The target is protein FAM136A from Multicrustacea.

Target sequence: MVDQAQHRIQEAMTTLIDDLDKEYLRGIQRSMHLCAAECCDRKDSSVDQVHRCIESCSTPLTQAQGFVQNELSQFQERLQRCVMVCQDRVRNQVTADTSESQDSSQRGSSFAMANSAGSFMRQAALGIGGVTVYKAEFEGCAMKCVDDHISLMPSIKKRIAGVLSKNT

Starting minibinder sequence: GYKERMADLMNQTRDAIEDDDVDAAEAAFEALKELFDEFFRENPDSEDDFPILARFIILLFKLFRFFARMTLARMSGAGARRRARRRARRR

Folding the sequences together gives this model.
Amino acid sequence: MVDQAQHRIQEAMTTLIDDLDKEYLRGIQRSMHLCAAECCDRKDSSVDQVHRCIESCSTPLTQAQGFVQNELSQFQERLQRCVMVCQDRVRNQVTADTSESQDSSQRGSSFAMANSAGSFMRQAALGIGGVTVYKAEFEGCAMKCVDDHISLMPSIKKRIAGVLSKNT
Amino acid sequence: GYKERMADLMNQTRDAIEDDDVDAAEAAFEALKELFDEFFRENPDSEDDFPILARFIILLFKLFRFFARMTLARMSGAGARRRARRRARRR
């Protein structure tokens, strides 16, 4: 699971950044370098003035990069909430199963003794095999969060592209 | 124990990200992966698995967001300026 999640996230992020670079950011970077070259042509400027001129050339690229990072931050927050829902859902199921077993064991009788033995076996399974089942359910839910959010990368790219194309 | 060591490595990864130190972030995260695999191998029935896995996935996205930022920052030198400003604030 860990290596699988890492590979999927790495591939998706690399593809997104390469696409944004090729289609938009590299052109902004080219404009930054042309701006810097013009700064160097200012024969009457001091060394400090040329340095400040060059530094200001990076502003459009820095702003574009900041927008990309902001969109990725929002993406991370959405993924975080999805994974936290998985955690809450599984933990609520564990609580419900434990409470159900406790309620069954409160009924006194020969029949209740048989149910208590069955309830004890379920609680033992939760301690050993039951945790393994809930772990597998969490892993499936969390990997679905990863896959679903990765499938939204084209939409995120399209939103970023809309903003970046207005500034190029 | 494992939980304390995992928390320490998660903090090391986070601290490396704050310092824009790609090599340290990679090293701390790879150590965390190895410890994570060892923990689940030796503790297959741990009830703490769900919170730990959740935090790991979130950290994984944070890490690759960081790598993307560092890749983009090389185009303009923004990463070096960001680290300089953060050091000034800490002083």
């Amino acid at each position: 699971m860990v290596d699988q999640a890492q590979h999927r996230i790495q591939e998706a992020m690399t593809t997104l950044i390469d696409d944004l670079d090729k289609e938009y950011l590299r052109g902004i970077q080219r404009s930054m370098h042309l701006c810097a070259a013009e700064c160097c042509d200012r024969k009457d400027s001091s060394v400090d003035q040329v340095h400040r001129c060059i530094e200001s050339c990076s502003t459009p690229l820095t702003q574009a990069q900041g927008f990309v990072q902001n969109e990725l931050s929002q993406f991370q927050e959405r993924l975080q909430r999805c994974v936290m829902v998985c955690q809450d859902r599984v933990r609520n199921q564990v609580t419900a199963d434990t409470s159900e077993s406790q309620d069954s064991s409160q009924r006194g009788s020969s029949f209740a003794m048989a149910n208590s033995a069955g309830s004890f076996m379920r609680q033992a399974a939760l301690g050993i095999g039951g945790v393994t089942v809930y772990k597998a359910e969490f892993e499936g839910c969390a990997m679905k969060c990863v896959d679903d959010h990765i499938s939204l990368m084209p939409s995120i790219k399209k939103r970023i592209a809309g903003v970046l194309s207005k500034n190029t | 124990g494992y939980k304390e060591r995992m928390a320490d490595l998660m903090n090391q990864t986070r601290d490396a990200i704050e310092d824009d130190d790609v090599d340290a972030a990679e090293a701390a995260f790879e150590a965390l992966k190895e410890l994570f695999d060892e923990f689940f191998r030796e503790n297959p029935d741990s009830e703490d698995d769900f919170p730990i896995l959740a935090r790991f996935i979130i950290l994984l996205f944070k890490l690759f967001r960081f790598f993307a930022r560092m890749t983009l920052a090389r185009m303009s030198g923004a990463g070096a300026r960001r680290r300089a400003r953060r050091r000034a604030r800490r002083r």

All structures and binding effects here are computed predictions, not experimental measurements.

Trial 1. Binder Lys33, in helix 2, forms a salt bridge with target Asp3 and lies against target Gln6, to which it hydrogen-bonds. Could K33Y give the binder a tighter hold on the target?

Prediction: No, a far looser hold. The variant cannot be placed on the target with confidence, so its contacts are unknown. A bulky, rigid ring probably cannot reproduce the polar bonds made by a slender, flexible side chain. Lys33 stays.

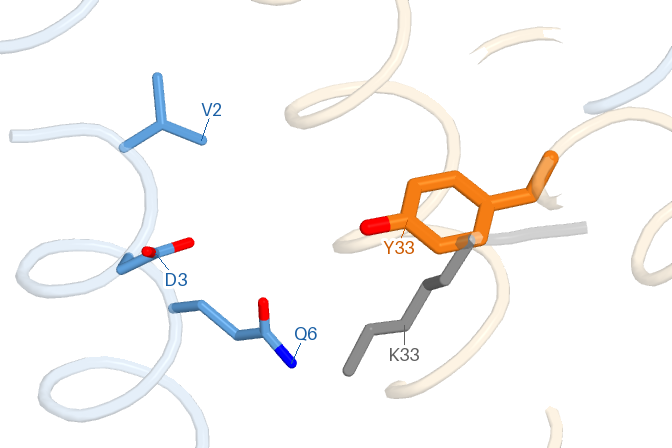
K33Y beside target Val2, Asp3 and Gln6, with the old side chain in gray, the new one in orange and target residues in blue. The close-ups each come from a single predicted structure, whose polar contacts are dashed; the text goes by what most predictions agree on, which may be fewer bonds.

Trial 2. Binder Phe50, in helix 3, rests against target Val90, Tyr134, Lys135 and Phe138. Would dropping F50I from the panel mean missing a better binder?

Prediction: Yes, it is expected to bind better, and F50I is carried forward. Ile50 trades target Val90 for Gln87 and keeps the other partners. Binder Phe61 gains contact with target Met13 and Gln76, and binder Ala68 also reaches Met13. A smaller hydrophobic side chain may let the helix settle more comfortably.

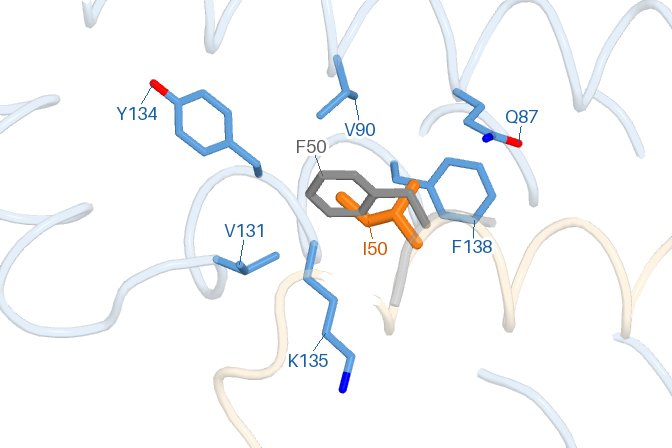
F50I among target Gln87, Val90, Tyr134, Lys135 and Phe138.

Trial 3. Binder Pro51, in helix 3, only grazes target Gln87. What is the verdict on P51T: tighter, looser or the same binding?

Prediction: About the same. Threonine hydrogen-bonds to Gln87, while binder Ile50 loses contact with target Lys135. The new bond may do little more than replace one to water. Pro51 stays.

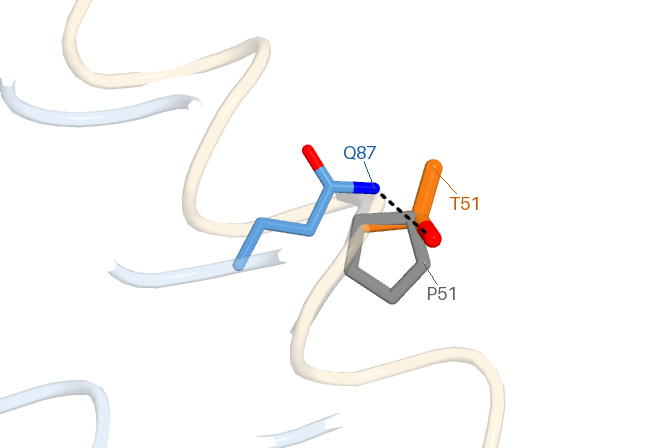
P51T next to target Gln87.

Trial 4. K33L replaces the binder lysine that bonds to target Asp3 and Gln6. If built, would this variant beat the best design so far at binding the target?

Prediction: Probably not; it would fall far short. No reliable bound arrangement emerges. Leucine's side chain cannot hydrogen-bond to either partner, which suggests that this spot needs a suitably placed polar group. Lys33 is retained.

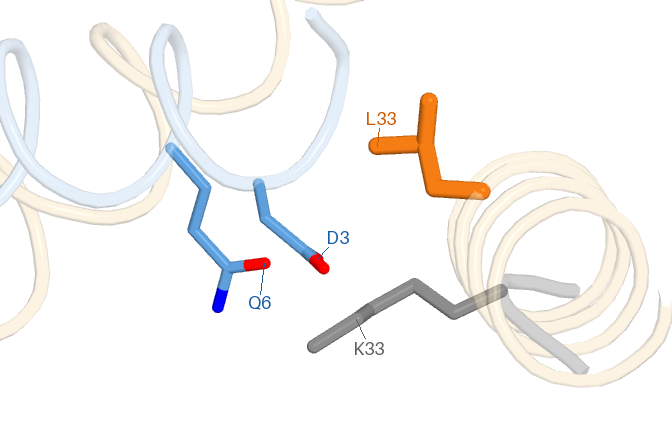
K33L overlaid on the earlier design's pose, with target Asp3 and Gln6.

Trial 5. Binder Arg81, in helix 4, lightly brushes target Ser58 and Thr62. Could R81K tighten the binder's hold?

Prediction: No, the modelled hold stays similar. Lysine keeps the positive charge but makes no lasting contact with the target, so the arginine's faint contacts probably contribute little. The replacement is set aside.

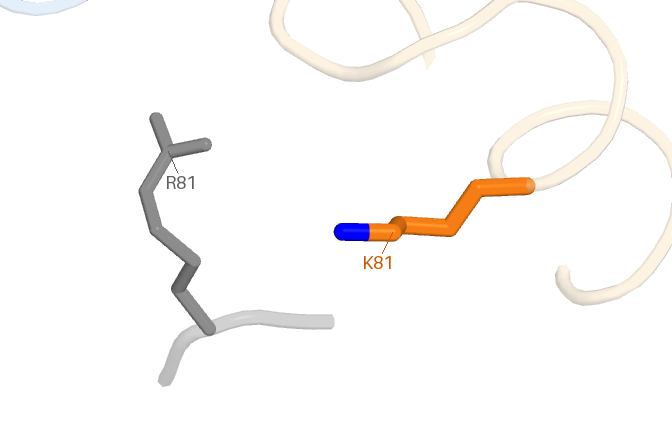
R81K with the old binder overlaid on the new pose and no target residue near enough to draw.

Trial 6. Binder Phe56, in helix 3, sits against target Val2. Would leaving out F56I mean passing over a better binder?

Prediction: Yes, computed binding improves, and F56I joins F50I. Ile56 still touches Val2, and now binder Phe29 and Lys33 do too, while binder Glu30 gains a hydrogen bond to target Gln6. Binder Phe61 loses contact with target Met13, Phe75 and Gln76. Removing the ring may give helix 2 room to approach the start of the target chain.

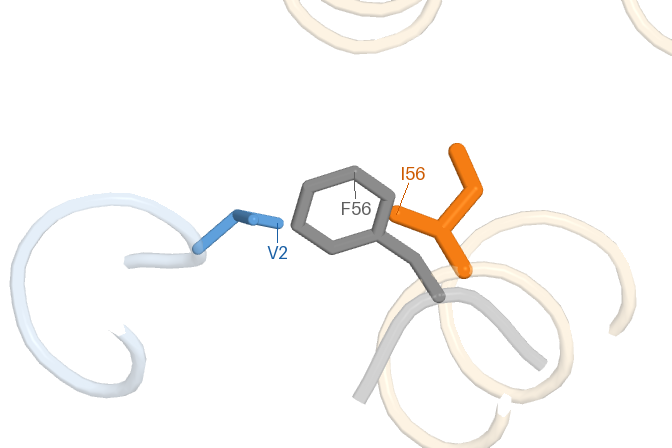
F56I beside target Val2.

Trial 7. Binder Arg69, in helix 3, lies against target Gln69. Does R69L make binding tighter, looser or the same?

Prediction: Much the same. Leucine keeps that contact, and binder Arg65 picks up target Gln76. The arginine's charge seems unnecessary for resting against this glutamine. Arg69 stays.

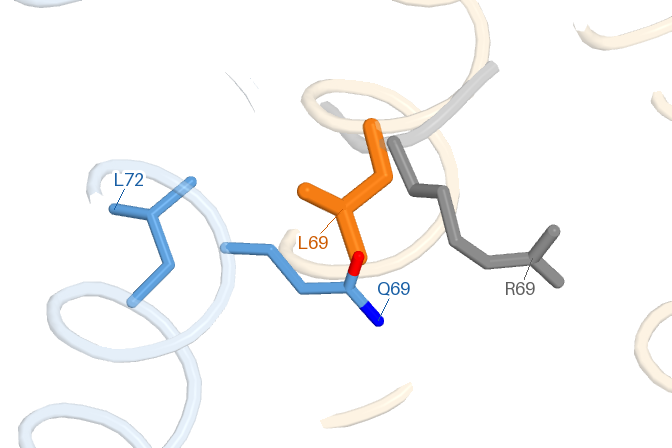
R69L near target Gln69 and Leu72.

Trial 8. R69N puts a short amide in place of the same binder arginine beside target Gln69. Assuming it were built, would it outdo the best design so far?

Prediction: Probably not; they would be about even. Asparagine also touches Gln69, and binder Arg65 again reaches target Gln76. Binder Phe61 and Leu72 lose packing against target Gln80 and Gln65, respectively, while binder Asp37 no longer sits near the like-charged target Asp3. Position 69 appears to accept quite different chemistries, and the replacement is not kept.

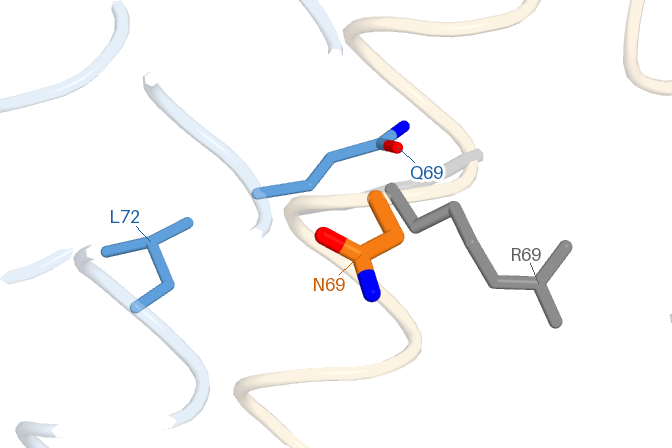
R69N near target Gln69 and Leu72.

Trial 9. Binder Ile57, in helix 3, touches the hydrophobic target residues Met1, Val83 and Phe138. Could I57L give the binder a firmer grip?

Prediction: Yes, a firmer grip is expected, and I57L is carried forward. Leu57 keeps target Met1 and Phe138 and exchanges Val83 for Val2, while binder Arg65 gains packing against target Gln76. Leucine is the same size as isoleucine but branches farther from the backbone, so the gain probably comes from shape.

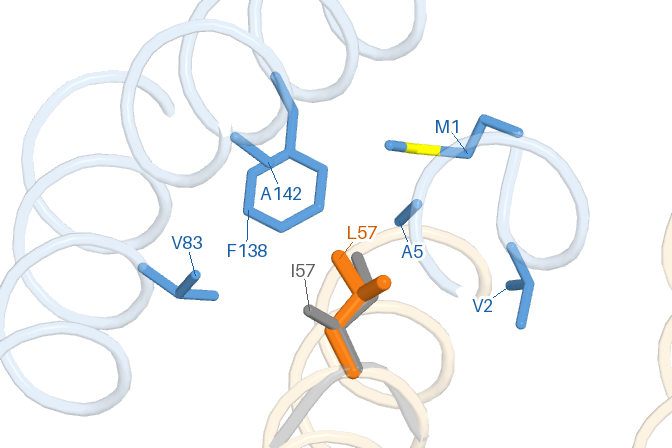
I57L among target Met1, Val2, Ala5, Val83, Phe138 and Ala142.

Trial 10. Binder Phe40, in helix 2, leans on target Lys135. Would dropping F40K cost the panel a better binder?

Prediction: No, it is expected to bind about the same. Lys40 finds no stable partner. Binder Leu57 loses target Val2 and Phe138, and binder Arg65 loses its packing against target Gln76. The contacts do not explain why these losses cost so little. Phe40 stays.

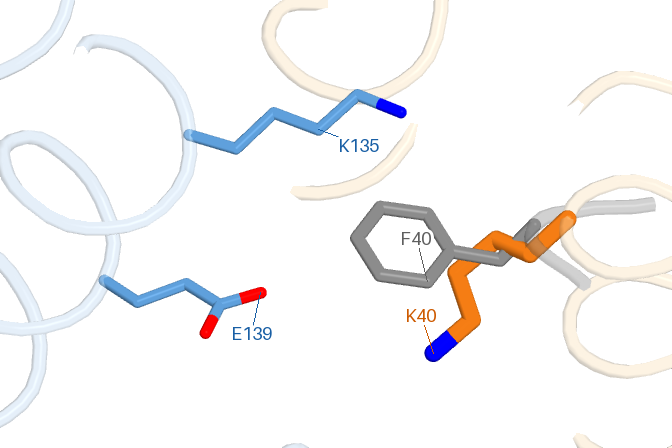
F40K with target Lys135 and Glu139.

Trial 11. Binder Pro51 still makes only glancing contact with target Gln87. What is the verdict on P51L: tighter, looser or unchanged?

Prediction: Essentially unchanged. Leucine also just skims Gln87. Since neither threonine nor leucine helps, this position probably has little influence on the interface. Pro51 remains.

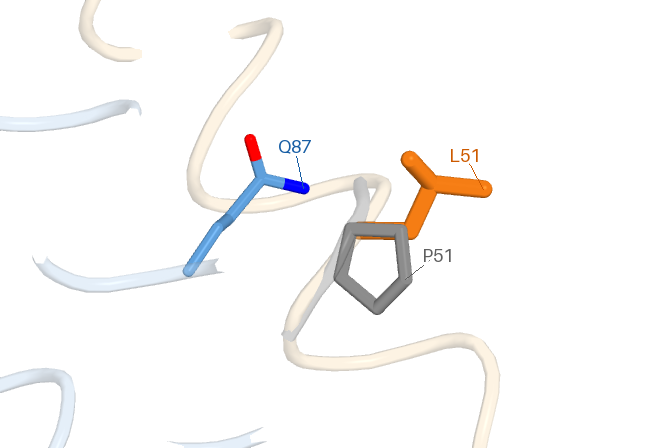
P51L next to target Gln87.

Trial 12. Binder Ile50 now nestles against target Tyr134, Lys135 and Phe138. If I50L were built, would it bind more tightly than the best design so far?

Prediction: Probably not; the two would be roughly level. Leucine meets the same partners. This patch seems to prefer a medium aliphatic side chain to phenylalanine, with little regard for where it branches. Ile50 stays.

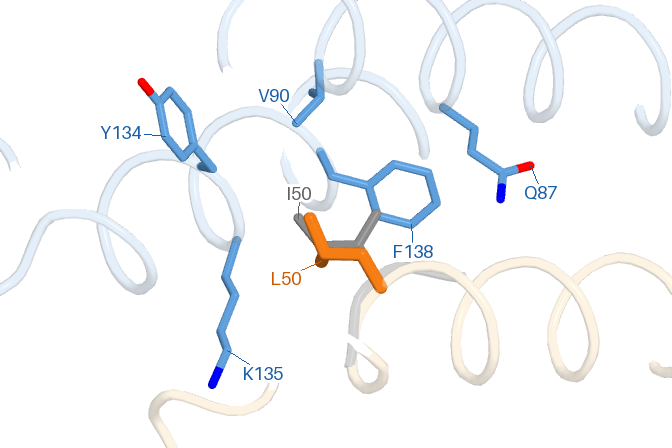
I50L among target Gln87, Val90, Tyr134, Lys135 and Phe138.

Trial 13. Binder Phe64, in helix 3, covers target Gln6, Ile9 and Gln10. Could F64P strengthen the hold on the target?

Prediction: No, the computed hold stays similar. Pro64 touches target Ile9 and Met13. Binder Phe29 gains contact with target Gln6 as binder Glu30 loses its hydrogen bond there. Binder Leu57 shifts from target Val2 to Val83, and binder Arg65 swaps a hydrogen bond to target Ser73 for one to the backbone of target Gln69. These changes may offset one another, but proline usually strains a helix, so the apparent tolerance deserves caution. Phe64 stays.

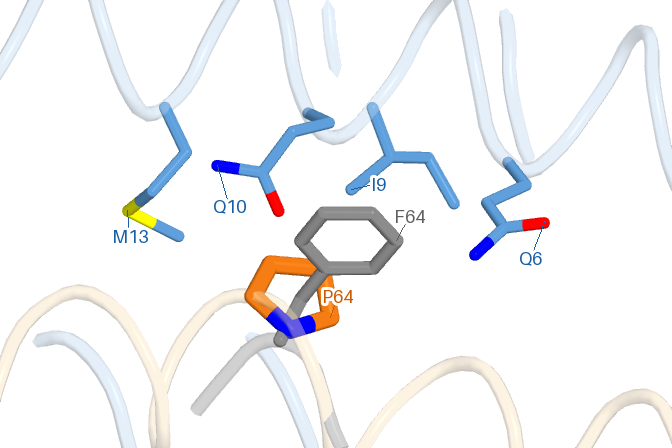
F64P beside target Gln6, Ile9, Gln10 and Met13.

Trial 14. Binder Leu53, in helix 3, contacts target Met1 and Phe138. Would skipping L53I mean overlooking a better binder?

Prediction: No, modelled binding is about the same. Isoleucine keeps target Phe138 and trades Met1 for Lys135, plausibly an even exchange of nonpolar contact. Leu53 remains.

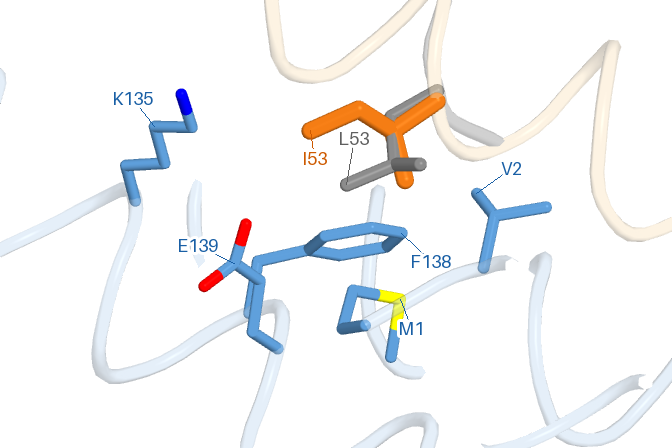
L53I among target Met1, Val2, Lys135, Phe138 and Glu139.

Trial 15. Binder Lys33 now touches target Val2, in addition to its salt bridge with Asp3 and hydrogen bond to Gln6. Is binding with K33Q tighter, looser or the same?

Prediction: About the same. Glutamine keeps the Val2 contact and hydrogen-bonds to both Asp3 and Gln6, although binder Glu30 loses its bond to Gln6. Set beside tyrosine and leucine, which were tried on earlier designs, this suggests that flexible hydrogen bonding matters more here than positive charge. Lys33 stays.

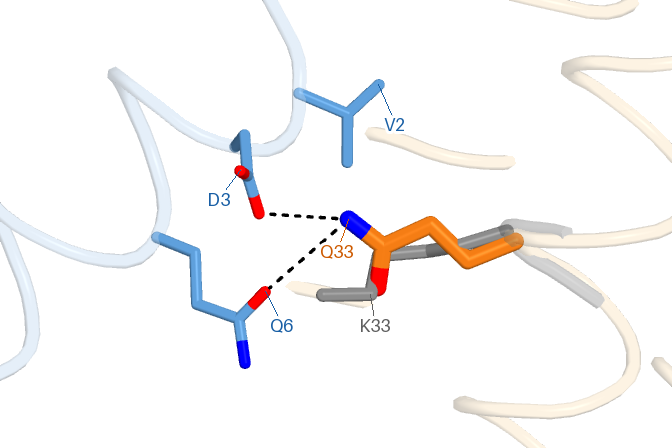
K33Q beside target Val2, Asp3 and Gln6.

Trial 16. Binder Arg55, in helix 3, has no persistent contact with the target. If built, would R55Q beat the best design so far?

Prediction: Probably not; they would be about even. Glutamine does not engage the target either, which likely explains the tie. Arg55 is retained.

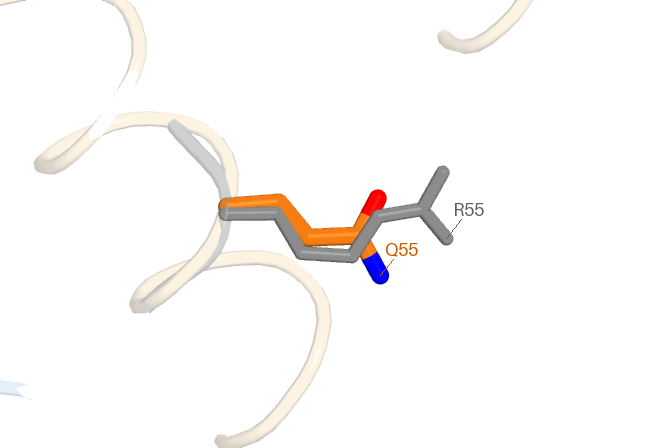
R55Q, with no target residue close enough to draw.

The best design overall carries F50I/F56I/I57L. It is predicted to bind far better than the starting design, and its interface is modelled with confidence.

Final sequence: GYKERMADLMNQTRDAIEDDDVDAAEAAFEALKELFDEFFRENPDSEDDIPILARILILLFKLFRFFARMTLARMSGAGARRRARRRARRR

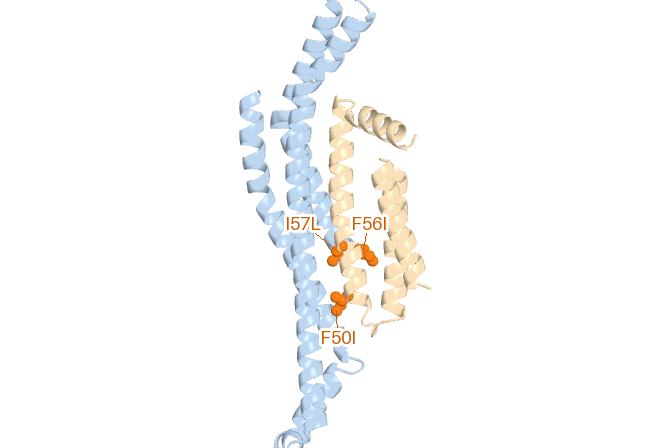
The whole final complex, with the target in pale blue, the binder in pale orange and the F50I/F56I/I57L side chains as orange spheres.

The predictions favor a binder that presents a long, mostly hydrophobic face of helix 3 to this target. Medium aliphatic side chains do best among those tried: isoleucine or leucine at binder position 50 against target Tyr134, Lys135 and Phe138, isoleucine at 56 against target Val2, and leucine at 57 against target Met1, Val2 and Phe138. Either isomer serves at 53. Binder Leu60, Phe61, Leu72 and Met75 extend this face, and binder Asp49, Arg65 and Ser76 add polar bonds, though no trial tests these residues.

On helix 2, the predictions favor a flexible hydrogen-bond donor at position 33, lysine or glutamine, facing target Asp3 and Gln6. The replacements tried at binder positions 40, 51, 55, 64, 69 and 81 make little computed difference. The predictions weigh against phenylalanine at 50 or 56, against isoleucine at 57 and, most strongly, against tyrosine or leucine at 33.